The target was an RxLR effector protein from Phytophthora fragariae, possibly a single domain of it: MLEAAKRDPGTTKIATRLQVAQMRDWIRGGKSFDDVLALLKLDDGVDKILANPALGTLGVYINQFNKINPGKQTNTIDRLTVQFGDEALAKMLEAAKKVPSTEKLAKELQVAQFAQWLAEGAKPANIW

The starting binder was a nanobody: QVQLVESGGGLVQAGGSLRLSCAASGSISSFLYVGWYRQAPGKQRELVAVIFNDGSTYYADSVEGRSTISSDNAKNTVYLQLSSLKPEDTAVYYCNARPFRLAGEEPPEHYWGQGTQVTVSS

In silico complex, binder last:
């Protein structure tokens, strides 16, 4: 519902503000990333998550999480990688590139996944 | 654990070519990717090229068009062909292998070789 309202120029700002407030309430109420996935109905499987219109809301959640937890910042690709692992996520992104409604997001996430993988080799060893 | 041994480095004239090899003590098909980083004196270690488990490749801009990465899974070896070499390609080249990250895990540690020196004379 809120994702559909974001696509309408006349309601976009209000819907976005309501999403931000909802995400903030969930985080301060102790909802984990896994809890948020379930609340957004994004926990049914890899092939269903990128087709779900609530996936854009995951980005809002992460932005609010980072504001509330400045010492524990994360990003969408890292959270998805924790949830699904490298292989399942990579297969999901490749399949979603072939679907018009998810193609752009899948390409952006795939770029982020590659960037994350390649940046790891530049990090100091034994990062805790 | 898997050991990585680089070979094929050496001194070469500008415009020349070298083929670097990375031999793994175990199956390279079990990694997400194998590839190379390099480090020149006084510089940070930088990516050169990788070959992913599915055969796709990625090249840093600095070597794109002048390098080819390939694998021979039967020999557990990854090759980097460098051509049109320039003095700025002078560095220690390190083989790198990145395991798959499983669901719920922390980022895996990479495996690294000891490095092979490439020196390009002008």
């Amino acid at each position: 519902m809120l994702e559909a309202a974001k696509r309408d120029p006349g309601t976009t700002k209000i819907a976005t503000r309501l999403q931000v407030a909802q995400m903030r309430d969930w985080i301060r109420g102790g909802k984990s990333f896994d809890d948020v996935l379930a609340l957004l109905k994004l926990d049914d499987g890899v092939d269903k998550i990128l087709a779900n219109p609530a996936l854009g809301t995951l980005g809002v959640y992460i932005n609010q999480f980072n504001k509330i937890n400045p010492g524990k910042q994360t990003n969408t690709i890292d959270r998805l990688t924790v949830q699904f692992g490298d292989e399942a996520l990579a297969k999901m992104l490749e399949a979603a590139k072939k679907v018009p409604s998810t193609e752009k997001l899948a390409k952006e996430l795939q770029v982020a996944q590659f960037a994350q993988w390649l940046a790891e080799g530049a990090k100091p060893a034994n990062i805790w | 654990q898997v050991q990585l041994v680089e070979s094929g480095g050496g001194l070469v004239q500008a415009g020349g070519s070298l083929r670097l090899s990375c031999a793994a003590s175990g199956s390279i098909s079990s990694f997400l990717y194998v590839g190379w980083y390099r480090q020149a004196p006084g510089k940070q270690r930088e990516l050169v090229a990788v070959i992913f488990n599915d055969g796709s490749t990625y090249y840093a801009d600095s070597v794109e068009g002048r390098s080819t990465i390939s694998s021979d899974n039967a020999k557990n070896t990854v090759y980097l062909q460098l051509s049109s070499l320039k003095p700025e390609d002078t560095a220690v080249y390190y083989c790198n292998a990145r395991p798959f990250r499983l669901a719920g895990e922390e980022p895996p540690e990479h495996y690294w070789g000891q490095g092979t020196q490439v020196t390009v004379s002008s």

Residues are numbered sequentially along each chain, not by an antibody scheme. The site was mostly helical, combining a hydrophobic patch around target Trp117 and Leu118 with the acidic Asp78, Asp86 and Glu120. The nanobody covered the patch with its CDR1 and CDR2 loops and nearby framework, while CDR3 met the acids. Each mutant was made from, and compared with, the best design so far, termed the incumbent. All structures and binding changes described here were computed predictions, not experimental observations.

## Mutant 1: Y33F

Y33F removed the hydroxyl from a CDR1 tyrosine that lay against target Trp117 and Leu118 and hydrogen-bonded to the Trp117 backbone. Predicted affinity was higher, and the mutant became the incumbent. Phe33 kept only the packing on Trp117, and binder Phe100 lost contact with target Glu87. The hydrogen bond appeared dispensable, although the contacts did not explain the gain.

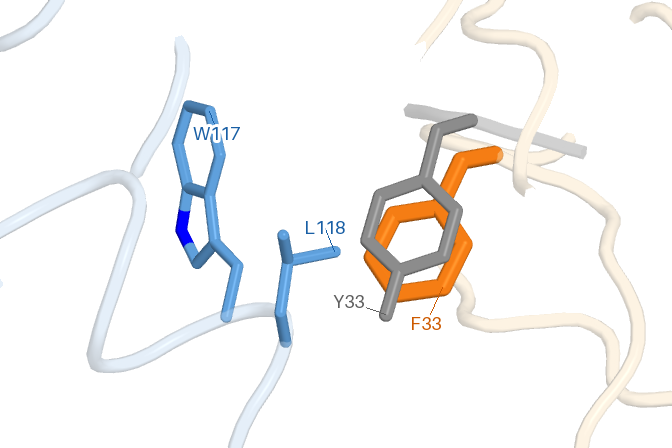
Y33F beside target Trp117 and Leu118, with the old side chain gray, the new one orange and target residues blue. Dashes in these pictures mark polar contacts in a single prediction; a bond that most other predictions lack is treated as absent in the text.

## Mutant 2: D54N, F100M, L102R

Asp54 in CDR2 had no persistent contact, while Phe100 and Leu102 in CDR3 grazed target Asp86 and Gly85, respectively. Predicted affinity was essentially unchanged, and the incumbent stayed. Met100 settled against Asp86, but framework Arg45 lost a hydrogen bond to the backbone of target Lys123, perhaps an even exchange.

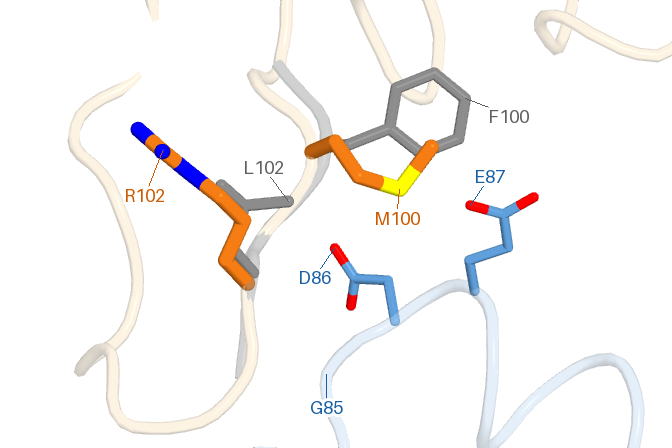
F100M and L102R with target Gly85, Asp86 and Glu87.

## Mutant 3: F31L, L102R, H110G

These mutations replaced Phe31, a CDR1 residue without a stable partner, the peripheral Leu102, and CDR3 His110, which packed and hydrogen-bonded with target Glu120. The mutant was predicted to bind far more weakly and was discarded. No reliable pose emerged. Losing the histidine and loosening the loop with glycine was a plausible but unisolated cause.

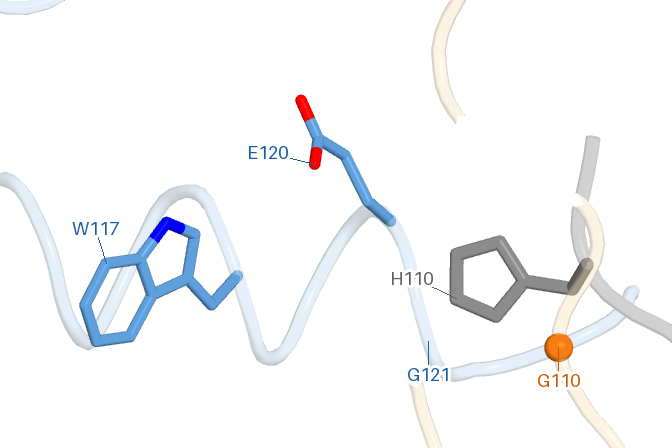
H110G with target Trp117, Glu120 and Gly121.

## Mutant 4: R101F

Arg101 in CDR3 formed a salt bridge with target Asp78, rested on Thr81 and hydrogen-bonded through its backbone to Asp86. Phenylalanine here was predicted to impair binding severely and was not retained. The complex could not be modelled with confidence; presumably a rigid, uncharged ring could not replace a flexible cation reaching toward an acid.

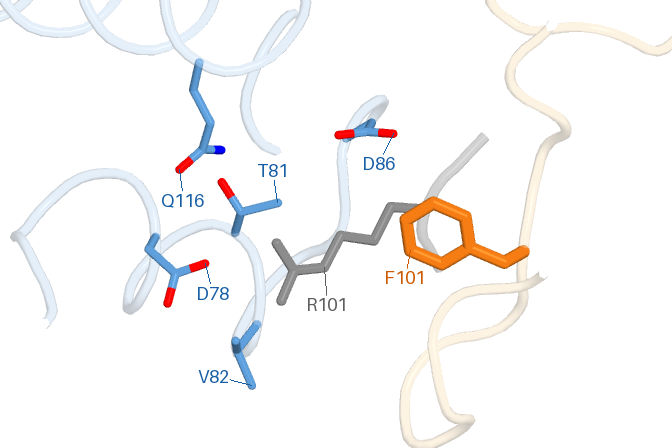
R101F, laid onto the incumbent's pose, with target Asp78, Thr81 and Asp86.

## Mutant 5: F31L, L102R, P107E

Neither binder Phe31 nor CDR3 Pro107 touched the target consistently, and Leu102 only brushed target Gly85. Predicted affinity was much higher, and all three mutations entered the incumbent. The new side chains added no contacts themselves, but binder Glu106 gained a salt bridge with target Arg79, and Phe100 returned to target Glu87. Framework Tyr37 moved its hydrogen bond from the backbone of target Leu118 to Gly121. An indirect adjustment of CDR3 seemed likely, though no single mutation could be credited.

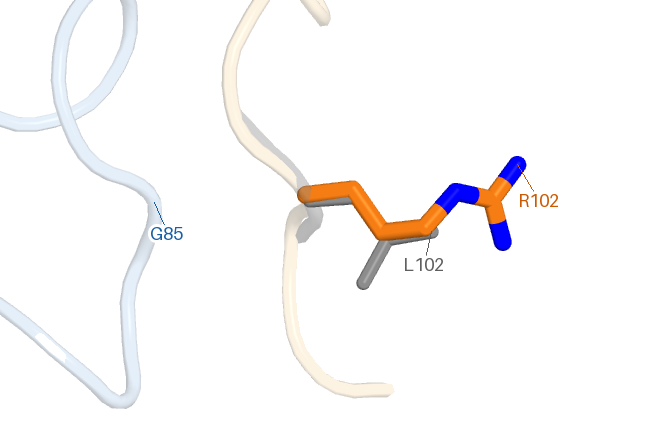
L102R beside target Gly85.

## Mutant 6: L32I, R98Q, P99I

Leu32 in CDR1 lay on target Trp117; in CDR3, Arg98 formed salt bridges with target Asp86 and Glu120, and Pro99 skimmed Asp86. The combination was predicted to weaken binding greatly and was dropped. In a shifted pose, Ile32 still met Trp117, but Gln98 scarcely reached the acids and binder His110 lost its hydrogen bond to Glu120. The missing charge may have contributed.

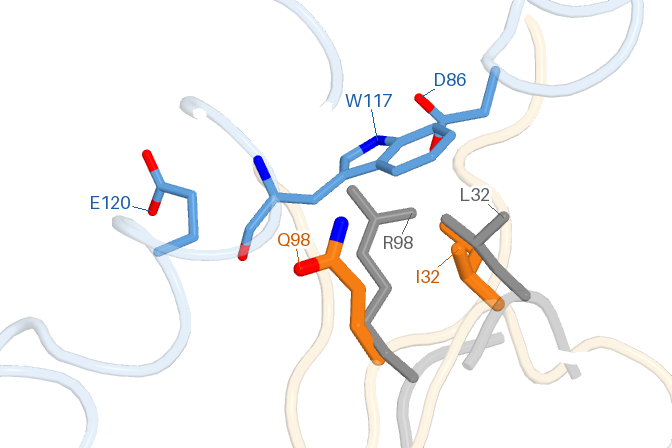
R98Q and L32I with target Asp86, Trp117 and Glu120.

## Mutant 7: R101N

R101N shortened and neutralized the side chain that reached target Asp78 and Thr81. Predicted affinity was lower, so arginine remained. Asn101 preserved the backbone hydrogen bonds to target Asp86 but lost both the salt bridge and the Thr81 packing, suggesting that arginine's charge and length mattered beyond its backbone.

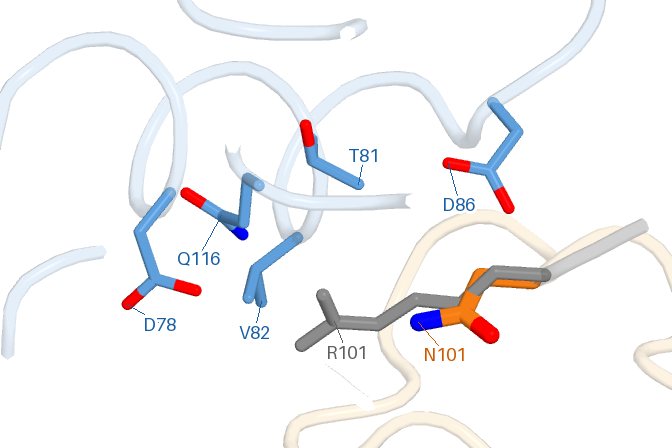
R101N with target Asp78, Thr81 and Asp86.

## Mutant 8: F33S, F52I, R102F

Binder Phe33 contacted target Trp117, Phe52 in CDR2 covered target Phe114 and Trp117, and Arg102 grazed target Gly85. The mutant was predicted to bind much more weakly and was rejected. Ile52 kept both partners and Phe102 remained marginal, but Ser33 disengaged and binder Glu107 approached target Glu120. Lost hydrophobic cover and repulsion between the acids could both have contributed.

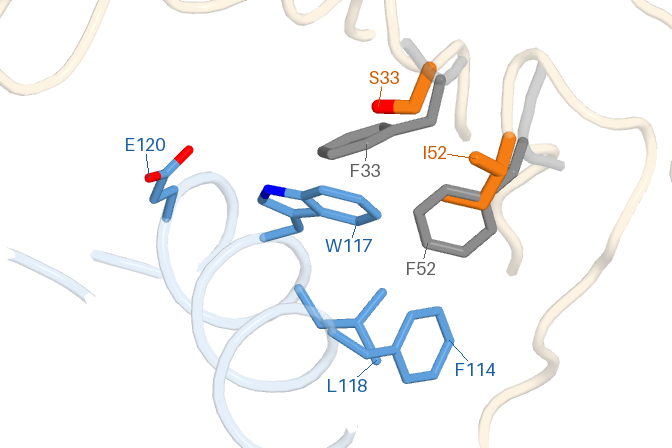
F52I and F33S with target Phe114, Trp117, Leu118 and Glu120.

## Mutant 9: L32R

L32R introduced a charge where leucine had rested on target Trp117. It was predicted to impair binding and was not kept. Arg32 formed salt bridges with target Asp86 and Glu120, but the pose moved, breaking those from binder Arg98 to Asp86 and from binder Glu106 to target Arg79. The new arginine apparently competed for acids that were already paired.

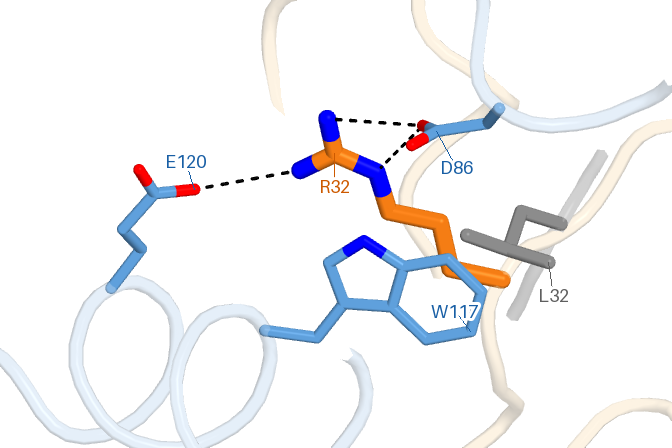
L32R with target Asp86, Trp117 and Glu120.

## Mutant 10: R102M

Binder Arg102 made only glancing contact with target Gly85. Methionine left predicted affinity about the same, and the incumbent stood. Met102 was equally peripheral, implying that charge here mattered little.

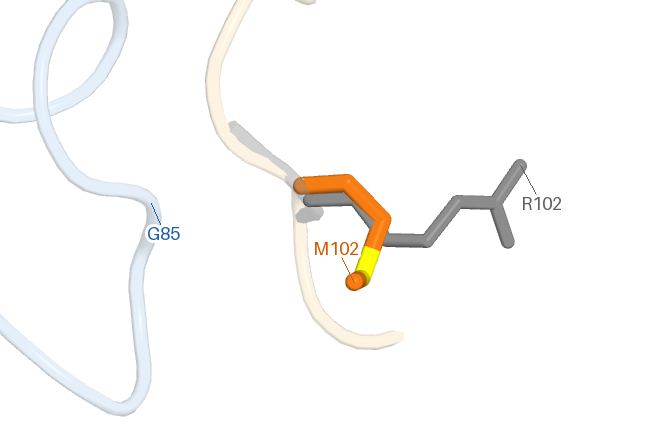
R102M beside target Gly85.

## Mutant 11: L31F, F33Y, F100M

Binder Leu31 had no steady partner, whereas Phe33 and Phe100 lay against target Trp117 and Glu87, respectively. Predicted binding was comparable, and the mutations were not adopted. Tyr33 recovered its hydrogen bond to the Trp117 backbone, and Met100 maintained the Glu87 contact. The earlier advantage of Phe33 thus seemed context-dependent or masked by the other mutations.

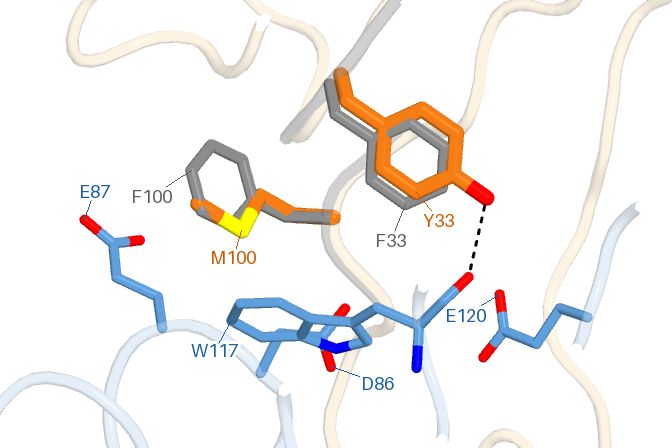
F33Y and F100M with target Asp86, Glu87 and Trp117.

## Mutant 12: F52L

F52L removed the ring that covered target Phe114 and Trp117. The mutant was predicted to bind about as tightly, leaving the incumbent in place. Leu52 reached both residues, so hydrophobic contact probably mattered more than aromaticity.

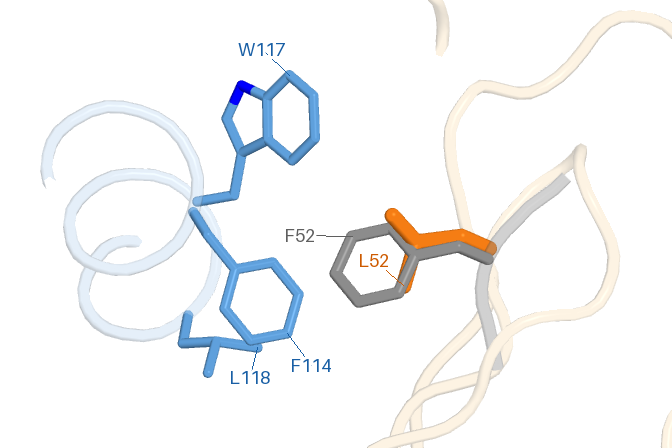
F52L with target Phe114, Trp117 and Leu118.

## Mutant 13: Y58E, F100H, E106V

Tyr58 in CDR2 sat on target Phe114 and Leu118, Phe100 on target Glu87, and Glu106 paired with target Arg79 while touching Val82. Predicted affinity was lower, and the mutant was set aside. Glu58 lost contact, His100 and Val106 made only faint ones, and the salt bridge disappeared. Any of these losses could have been responsible.

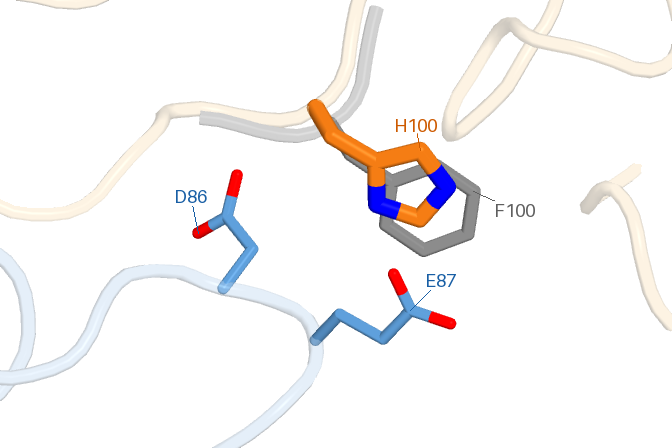
F100H with target Asp86 and Glu87.

## Mutant 14: F33M

F33M exchanged the ring on target Trp117 for a flexible nonpolar chain. No appreciable change in binding was predicted, and Phe33 stayed. Met33 still lay against Trp117, suggesting that a ring was unnecessary.

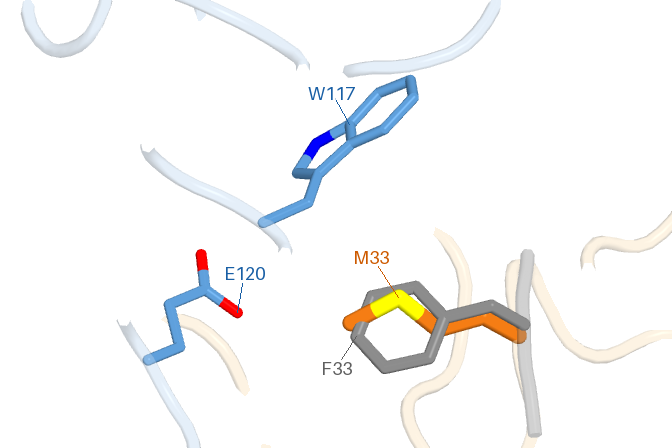
F33M with target Trp117 and Glu120.

## Mutant 15: F33W, Y58I, R102S

These mutations altered the binder's contacts with target Trp117 (Phe33), Phe114 and Leu118 (Tyr58) and, marginally, Gly85 (Arg102). Together they were predicted to weaken binding and were not carried forward. Trp33 met target Gly121 instead of Trp117, Ile58 held only Leu118, and Ser102 stayed peripheral. Thinner coverage of the hydrophobic patch was a likely reason.

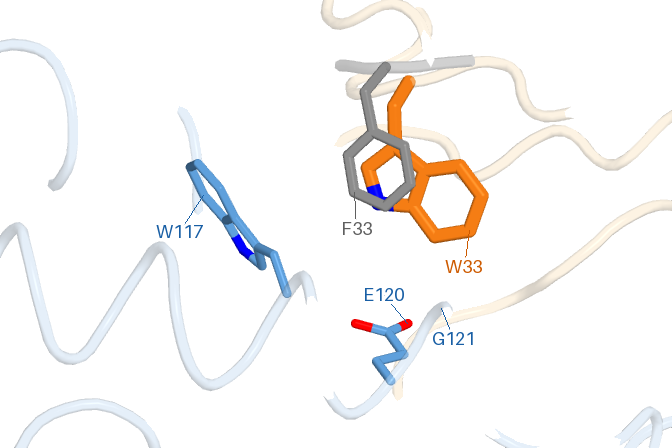
F33W with target Trp117, Glu120 and Gly121.

## Mutant 16: L32W, R98W, R101S

Binder Leu32 touched target Trp117, while Arg98 and Arg101 between them engaged target Asp78, Asp86 and Glu120. Predicted affinity was far lower, and the incumbent remained. No dependable pose was obtained, but removing two cations and adding two bulky rings plausibly suited this acidic surface poorly.

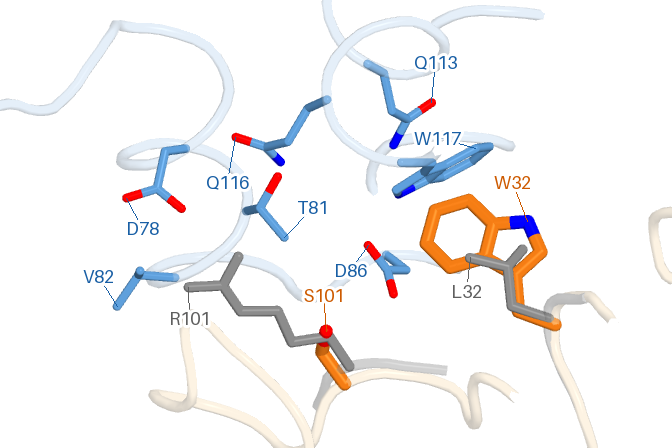
R101S and L32W, laid onto the incumbent's pose, with target Asp78, Asp86 and Trp117.

## Mutant 17: V50L

V50L enlarged a CDR2 side chain resting on target Leu118. Predicted affinity was similar, and valine was kept. Leu50 met target Gly121 instead, and binder Phe33 moved from target Trp117 to Glu120 and Gly121, apparently redistributing the packing without net benefit.

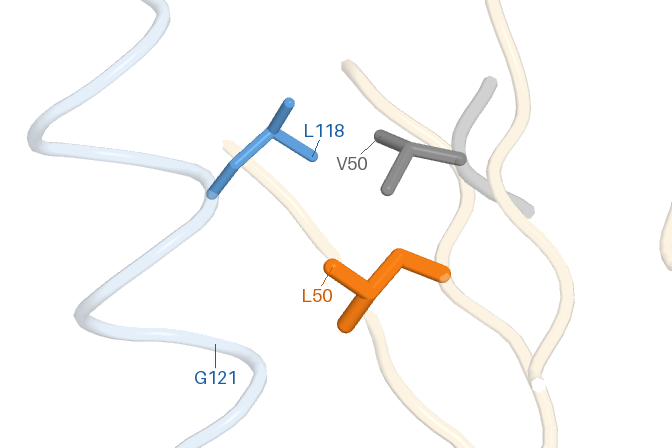
V50L with target Leu118 and Gly121.

## The final design and the target's preferences

The best design overall was mutant 5, carrying F31L, Y33F, L102R and P107E: QVQLVESGGGLVQAGGSLRLSCAASGSISSLLFVGWYRQAPGKQRELVAVIFNDGSTYYADSVEGRSTISSDNAKNTVYLQLSSLKPEDTAVYYCNARPFRRAGEEEPEHYWGQGTQVTVSS

It was predicted to bind far more tightly than the starting nanobody, with moderate confidence in the modelled interface.

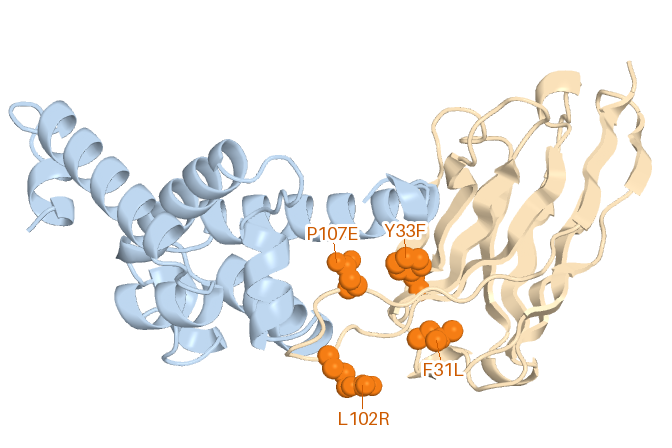
The final complex, with the target pale blue, the binder pale orange and side chains differing from the start as orange spheres.

The predictions favored a CDR3 that complemented the target's polar surface: Arg101 against target Asp78, Arg98 against target Asp86 and Glu120, His110 against Glu120, and Glu106 against target Arg79. Support was clearest for Arg101, the only one of these mutated alone.

They also favored hydrophobic cover over target Phe114, Trp117 and Leu118, supplied on the binder by Leu32, phenylalanine or methionine at 33, phenylalanine or leucine at 52, and Tyr58. Binder position 50 accepted valine or leucine, 100 accepted phenylalanine or methionine, and 102 needed no charge. The predictions argued against replacing Arg101 or adding a competing arginine at 32 and, on the weaker evidence of combined mutations, against removing the other polar CDR3 anchors, placing serine or tryptophan at 33, or giving up the ring at 58.